Designing a minibinder against a Pseudonocardia sterol carrier protein

Target, the sterol carrier protein or possibly one domain of it: MPKVAMATVRATIATHRPGRANRGPIEESCRGHLVGHTARQSTGRSRVVAAFENEDEVYRFLGGVFRIGMQDPDLVAKLKPSGVVLRVTYTDPDAVITVDMPNAELYTGAGQGPDPNVELFMSADTGNRFWLGKVVLPVALAKGQVRAKGPVAKLLTVLPLAKGLFGPYRQSLQEAGRADLLDA

Starting binder, a helical minibinder of 90 residues: DSFYNAFEFFLKSLLRFLRQVARLFRRRRRMSEEEYRRRLRELFNRFKNELEEELKNASPAIKEAFQSVIDYIEDEMFENPEFEEYLEDV

The predicted pose of the binder on its target:
């Protein structure tokens, strides 16, 4: 059994009690309070609701795209030399994903996985938009939309490889009935 | 921590560059598309040259890392039709 598949299964089983699992889709019922009554918000995109309801959705979709990447031997061969152990700490909802690129292993949950050498901090909505191909990470860092700790330039050298996962990410949203996230 | 210092320089230089691009973008309808693209290329080349000069004594590994990032930004800037969205908050 491949090591990557075993590690992925363990990370998926490491379930956290979601702090907001019972909130439901309240943002949809409250959407009317955020809609402008004039020429609409100029972006044309509705960003008035959180992309993900709870941390299990973050692990399903954002963890899922990392899992797809770590099951691709050609991509793994290019990620391992980076030496990056990446931890992304998300907000809205709170979630933590750790990607051990040298070992091609994924961990979900606070305190799970090896100590990271590169950390990123962003909203889960920004995480969704990144995998949609709508966030240029160096630009987001310069603007303060994403915060980082550690030698993040090492992560940035492998960042272009993420483009190959934008399509699979979009497909995973469609297959899960979450086409609403495609236009975020 | 010469890597950390190089990255701090990079982020500061990139933010300055993005502000210049945002200012140019806000004036684009007062110039031809050709003139806008020419000035955009000039700004990018200046940003690239400044970073390369700062890193001239850096290790080959550091130079390659930042070159990859520069190439990524260039591709997004000139080939991504949604690039202007990155300028809204700059």
């Amino acid at each position: 059994m491949p090591k990557v598949a075993m590690a992925t299964v363990r990370a998926t089983i490491a379930t956290h009690r979601p702090g907001r699992a019972n909130r439901g889709p309240i943002e949809e019922s409250c959407r009317g309070h955020l809609v402008g009554h004039t020429a609409r918000q100029s972006t044309g995109r509705s960003r008035v609701v959180a992309a993900f309801e709870n941390e299990d959705e973050v692990y399903r979709f954002l963890g899922g795209v990392f899992r797809i990447g770590m099951q691709d031997p050609d991509l793994v061969a290019k990620l391992k030399p980076s030496g990056v152990v990446l931890r992304v700490t998300y907000t809205d909802p709170d979630a933590v994903i750790t990607v051990d690129m040298p070992n091609a292993e994924l961990y979900t949950g606070a305190g799970q996985g090896p100590d990271p050498n590169v950390e990123l901090f962003m909203s889960a909505d920004t995480g969704n938009r990144f995998w949609l191909g709508k966030v240029v990470l160096p630009v987001a860092l310069a603007k303060g939309q994403v915060r980082a700790k550690g030698p993040v330039a090492k992560l940035l050298t492998v960042l272009p490889l993420a483009k190959g996962l934008f399509g699979p990410y979009r497909q995973s949203l469609q297959e899960a009935g979450r086409a609403d996230l495609l236009d975020a | 921590d010469s890597f950390y210092n190089a990255f701090e320089f990079f982020l500061k230089s990139l933010l300055r560059f993005l502000r210049q691009v945002a200012r140019l973008f806000r004036r684009r309808r007062r110039m031809s598309e050709e003139e806008y693209r020419r000035r955009l290329r000039e700004l990018f080349n200046r940003f690239k040259n400044e970073l390369e000069e700062e890193l001239k004594n850096a290790s080959p590994a550091i130079k390659e890392a930042f070159q990859s990032v520069i190439d990524y930004i260039e591709d997004e800037m000139f080939e991504n039709p949604e690039f202007e969205e990155y300028l809204e908050d700059v």

The site is a largely hydrophobic patch on the target. Its helices contribute P138, V139, L141, A142, V152, A153, L156, L159 and P160, and its loops add V135, V136 and P151. Lysines K134, K143 and K163 lie alongside. The binder meets this surface mainly with its first, third and fourth helices.

All structures and outcomes here come from computation, and none has been measured in an experiment. Each design is made from the incumbent, the best design so far, and is compared with it.

1. The binder's F10, in helix 1, only grazes the target's P138. In what direction, if any, would F10M move predicted binding? In neither; it stays about where it was, and the starting design remains the incumbent. M10 makes no steady contact, and elsewhere the salt bridge between the binder's D75 and the target's K163 disappears. Neither the ring nor that bridge seems to contribute much.

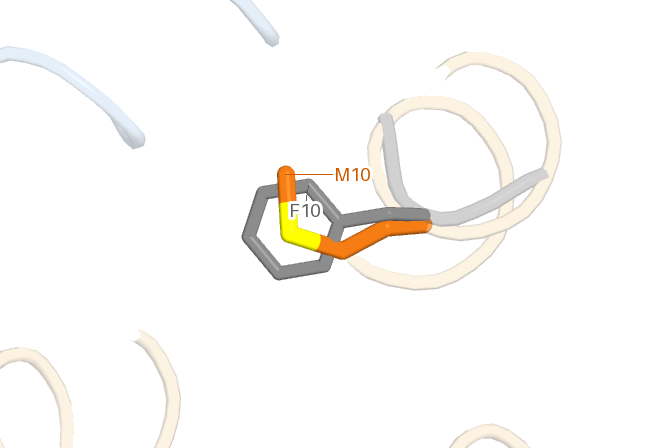
F10M, with the old side chain in gray and the new one in orange; target residues, blue in these close-ups, are too distant to be drawn here. Throughout, dashed lines are the polar contacts of just the one model drawn; the discussion ignores those that don't recur across predictions.

2. Also in helix 1, the binder's F7 rests against the target's V152. Is predicted binding gained or reduced with F7R? Neither; it is roughly unchanged, and the mutation is not kept. The pose shifts, but R7 still lies against V152. Arginine has a hydrocarbon stretch below its charged tip, which may stand in for the ring at this contact.

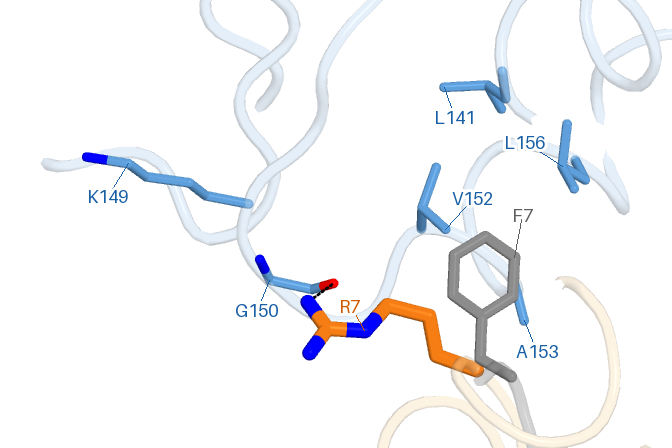
F7R beside the target's L141, V152, A153 and L156.

3. The binder's Y86, in helix 4, lies across the target's K134, V135, V136 and V139, and its backbone hydrogen-bonds to K143. What is the binding outcome of Y86A? Improved binding is predicted, and this design becomes the incumbent. A86 keeps the V136 contact and the backbone bond, and in the shifted pose the binder's E88 adds its own backbone bond to K143. The tyrosine touches more residues, but its bulk may keep this end of the binder from settling against the target.

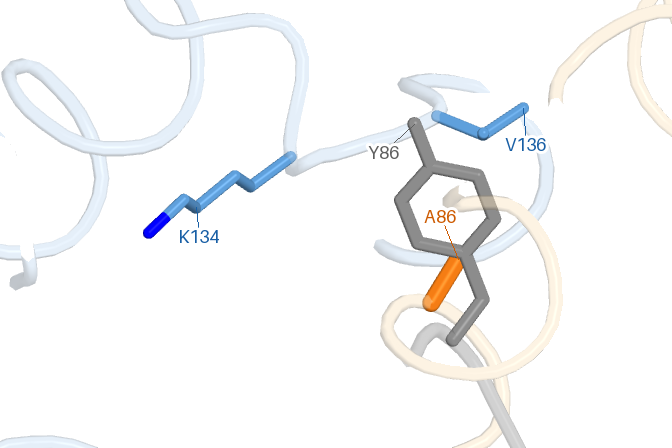
Y86A with the target's K134 and V136, the old binder laid onto the new pose.

4. In the incumbent, which now carries Y86A, the binder's F7 still sits on the target's V152. Is the F7M variant expected to bind less well? Yes, less well, so F7 stays. M7 touches both V152 and A153, the pose shifts, and the binder's Y4 reaches the target's G150. These extra contacts do not explain the loss. Nor is a simple need for a ring established, since arginine is tolerated here in the starting design.

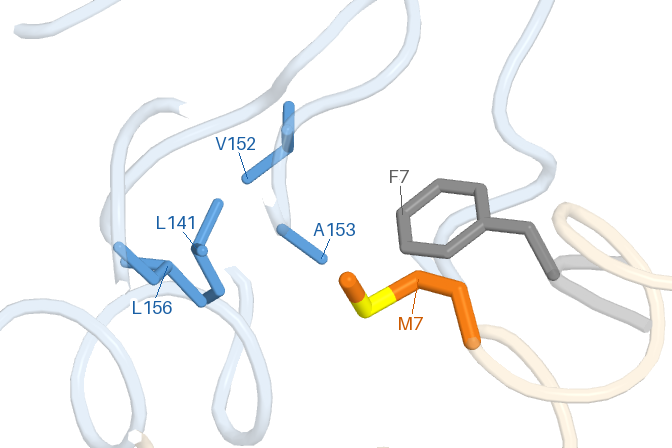
F7M among the target's L141, V152, A153 and L156.

5. The binder's D89, in the loop at its C-terminus, has no lasting contact with the target. Does D89V make a better binder, a worse one or an equivalent one? A far worse binder, by prediction, and the mutation is dropped. The model cannot place this variant on the target with confidence, so there are no reliable contacts to interpret. Valine removes a negative charge from a tail that lies near the target's K143, which might matter, but that is conjecture.

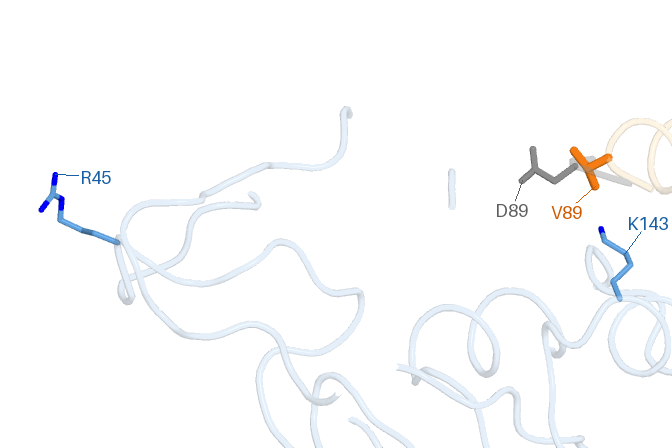
D89V with the target's R45 and K143.

6. The binder's E79, in helix 3, also makes no steady contact. Were the binder to carry E79L, how would it fare against the target? Likely on par with the incumbent, which stays in place. The pose shifts, but L79 finds no consistent partner either. A hydrophobic side chain presumably brings little when it has no target surface to bury itself against.

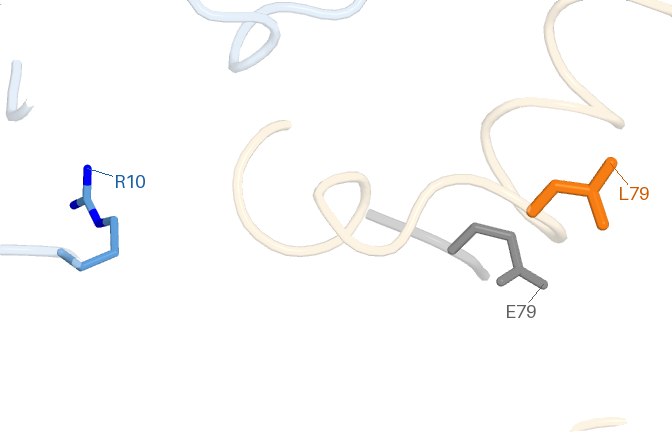
E79L with the target's R10.

7. The binder's N80, in the loop between helices 3 and 4, brushes the target's G133. Which way, if at all, would N80F move predicted binding? Sharply downward, so N80 is retained. F80 only skims the target's K163, the pose shifts, and the binder's A86 loses its contact with V136. A large ring in place of a small polar residue may disturb the turn that positions helix 4, while gaining almost no packing in return.

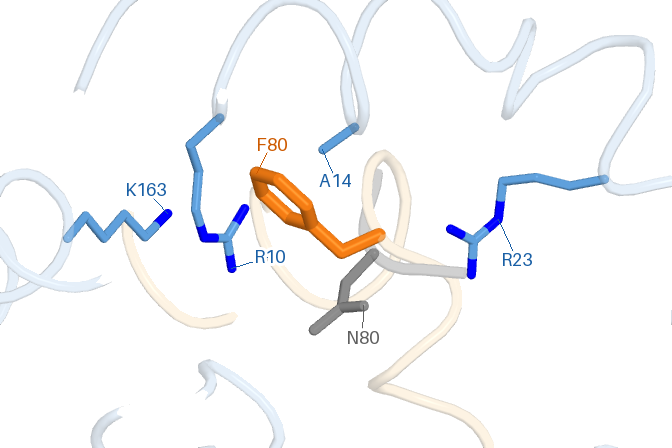
N80F with the target's R10, A14, R23 and K163, the old binder laid onto the new pose.

8. From helix 3, the binder's Y72 covers the target's P138, L159 and P160. Does Y72D gain or reduce binding in the model? It reduces it greatly, and Y72 stays. The binder adopts a different pose, in which D72 touches V136 and forms a salt bridge with K163. Prolines and leucine offer a nonpolar surface well suited to an aromatic ring, and the new charge pair apparently cannot make up for leaving it.

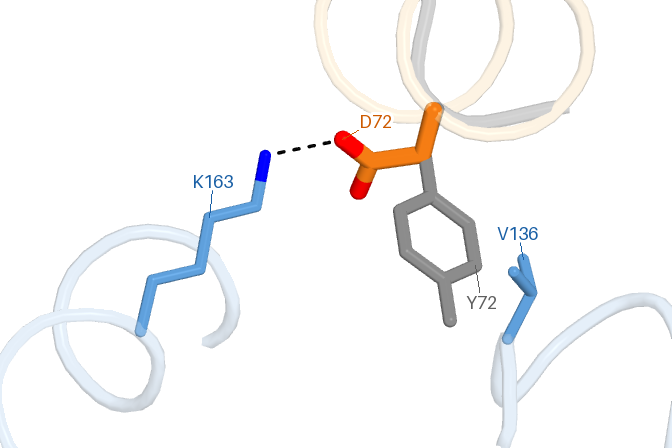
Y72D with the target's V136 and K163, the old binder laid onto the new pose.

9. The binder's L11, in helix 1, nestles against the target's L141 and A142. How is the outcome of L11Y best described? As impaired binding, according to the prediction, so the incumbent holds. The binder docks differently, with Y11 making only slight contact with L141. Tyrosine is probably too large and rigid for a spot that leucine fits closely.

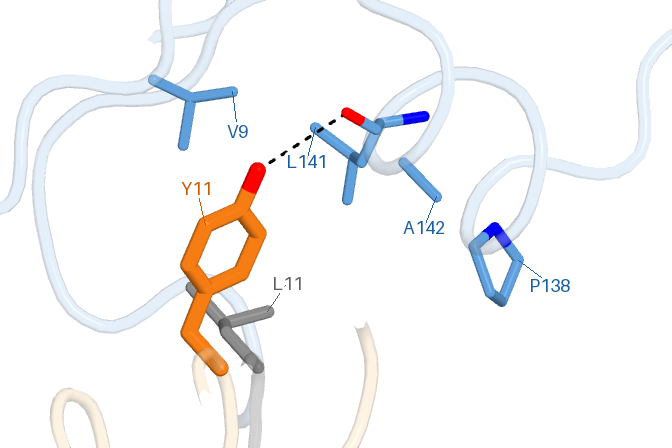
L11Y near the target's V9, P138, L141 and A142.

10. In helix 4, the binder's E82 lightly touches the target's G133 and K134. Is the E82Y variant predicted to bind less well than the incumbent? No, it is predicted to bind far better, and the new incumbent carries E82Y+Y86A. Y82 packs against K134. As the pose shifts, the binder's N80 hydrogen-bonds to the backbone of the target's G133, and the binder's F83 meets V139. A ring can lie along the hydrocarbon part of a lysine, and this probably helps seat helix 4 and the loop before it.

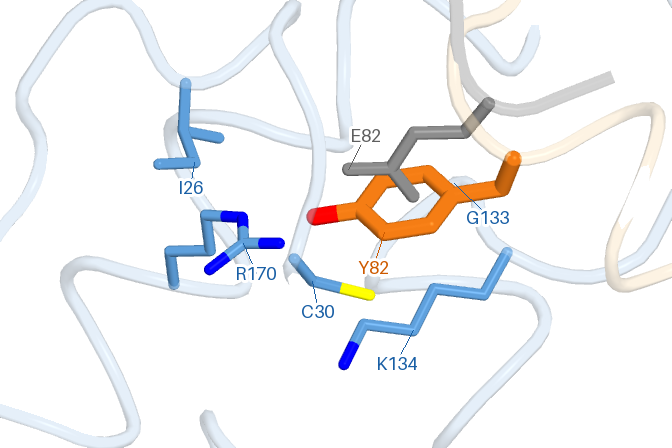
E82Y with the target's I26, C30, G133, K134 and R170, the old binder laid onto the new pose.

11. The binder's E76, in helix 3, both leans on the target's V136 and forms a salt bridge with K163. Is E76D better, worse or equivalent as a binder? Far worse in the model, and it is not adopted. D76 keeps the salt bridge but no longer reaches V136. In the shifted pose, the binder's L11 loses the target's A142, while its F7 gains L141 and A148 and its A86 gains V139. Glutamate's extra methylene seems to let it pack and pair charges at once without displacing the binder.

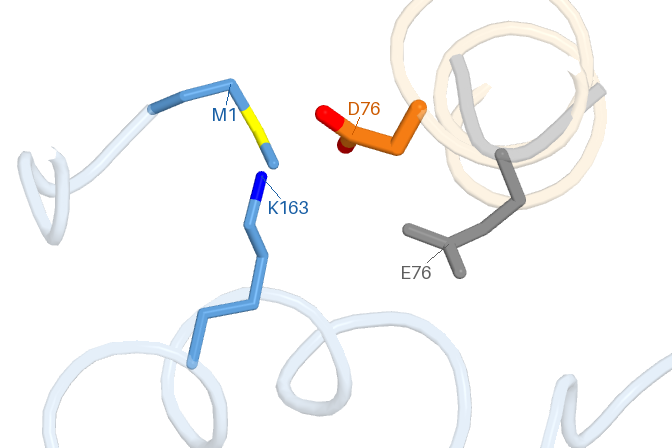
E76D with the target's M1 and K163, the old binder laid onto the new pose.

12. The binder's L14, in helix 1, fits against the target's P138 and A142. How would a binder carrying L14I fare relative to the incumbent? Likely much worse, so L14 is kept. I14 leaves P138 and scarcely reaches A142. The binder's F7 gains the target's L141, but its F3 loses A153. Isoleucine has the same atoms as leucine but branches closer to the backbone, so shape, more than hydrophobicity, is the probable cause.

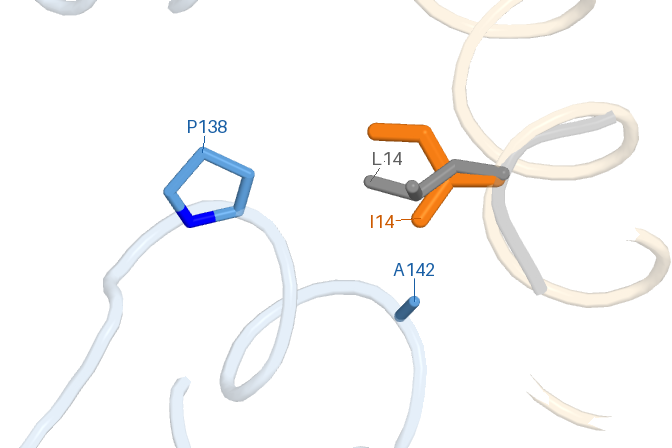
L14I with the target's P138 and A142, the old binder laid onto the new pose.

13. The binder's E85, in helix 4, forms a salt bridge with the target's R129. In what direction, if any, does E85D take predicted binding? It stays about level, and the incumbent is unchanged. The pose shifts, and the shorter D85 has no steady contact. The bridge appears dispensable, perhaps because water competes well for charges at the edge of an interface.

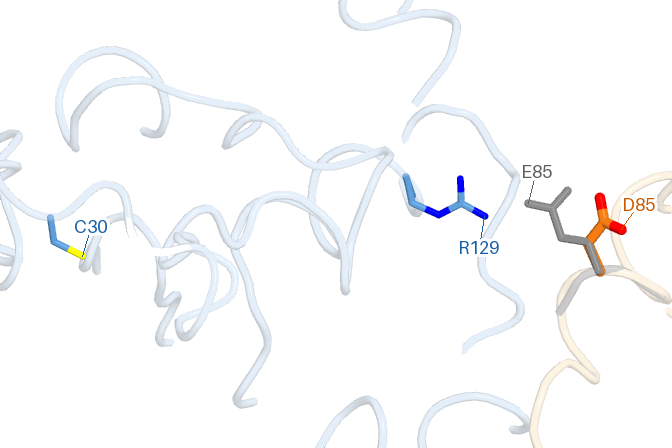
E85D with the target's C30 and R129.

14. The binder's F83, in helix 4, presses on the target's V136 and V139. Is binding expected to be gained or reduced with F83L? Reduced, and by a wide margin, so F83 remains. L83 holds no contact with the target, and the pose shifts. Leucine is hydrophobic too, but it may lack the reach and bulk to span the gap to the valines or to support helix 4 in this position.

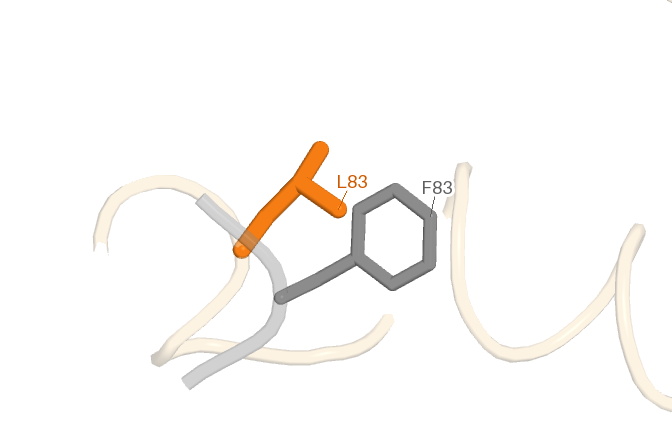
F83L, the old binder laid onto the new pose, with no target residue near enough to be drawn.

15. The binder's A86, in helix 4, now engages the target only through a backbone hydrogen bond to K143. What outcome does A86N have? Improved binding in the model, making E82Y+Y86N the incumbent. N86 keeps that bond, packs against V136 and hydrogen-bonds to the backbone of K134 and V136. Elsewhere, the binder's V69 gains the target's P138, while its F83 loses V139. Asparagine seems compact enough to avoid the crowding suspected for tyrosine, while offering the target's loop hydrogen bonds that alanine's side chain cannot.

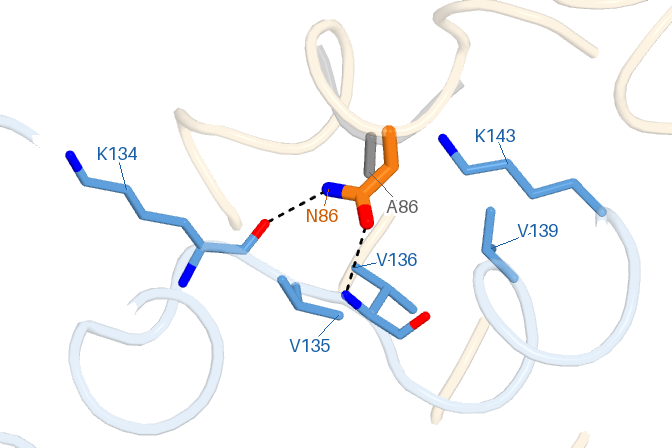
A86N among the target's K134, V135, V136, V139 and K143.

16. The binder's Y4, in the N-terminal loop, has no regular contact with the target. Would the Y4E variant bind less well than the incumbent? No, it is predicted to bind about as well, and the mutation is not carried forward. E4 also stays clear of the target, which probably explains why so large a change in chemistry matters so little.

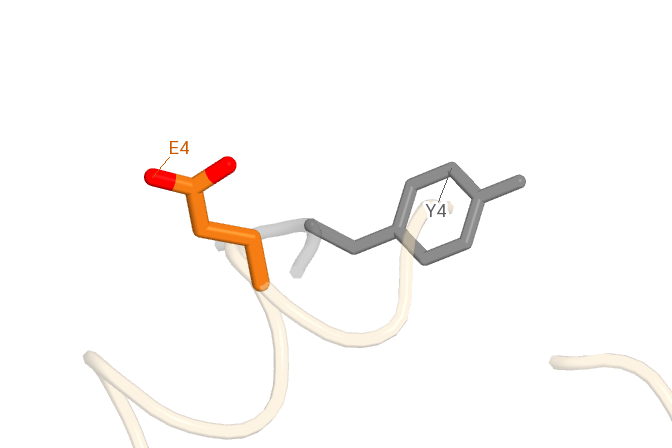
Y4E, with no target residue close enough to be drawn.

The best design overall is E82Y+Y86N, with position 86 reached by way of alanine. It is predicted to bind far better than the starting design, and its interface is modelled with confidence.

Final sequence: DSFYNAFEFFLKSLLRFLRQVARLFRRRRRMSEEEYRRRLRELFNRFKNELEEELKNASPAIKEAFQSVIDYIEDEMFENPYFEENLEDV

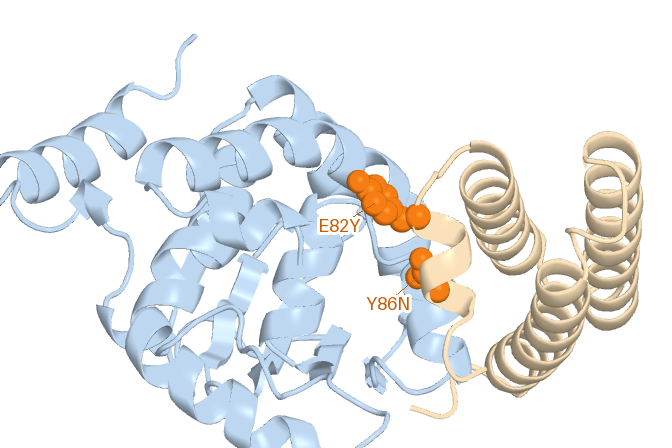
The whole final complex, with the target in pale blue, the binder in pale orange and the side chains that differ from the start as orange spheres.

What does this target want from a binder? The predictions favor close-fitting nonpolar side chains over its hydrophobic patch: leucine at binder position 11 for the target's L141 and A142, leucine at 14 for P138 and A142, and tyrosine at 72 for P138, L159 and P160. At 76 they favor glutamate, long enough to touch V136 while pairing with K163. The binder's F3, L15, L18, V69, I73 and V90 also pack against the target, though their importance is untested.

Along the target's G133 to V136 loop, the predictions favor tyrosine at binder position 82, lying on K134, and asparagine at 80 and 86, bonding to the target's backbone. They also favor keeping the binder's F83 and D89, although neither is a steady contact in the final model. Positions 4, 10, 79 and 85 tolerate the changes tried, while position 7 gives mixed results.

The predictions argue against large rings at binder positions 11, 80 and 86, against isoleucine at 14, and against shortening E76. They also discourage giving up nonpolar packing for a salt bridge. On this target, fit appears to count for more than charge pairing alone, and even a conservative mutation can be costly in the model.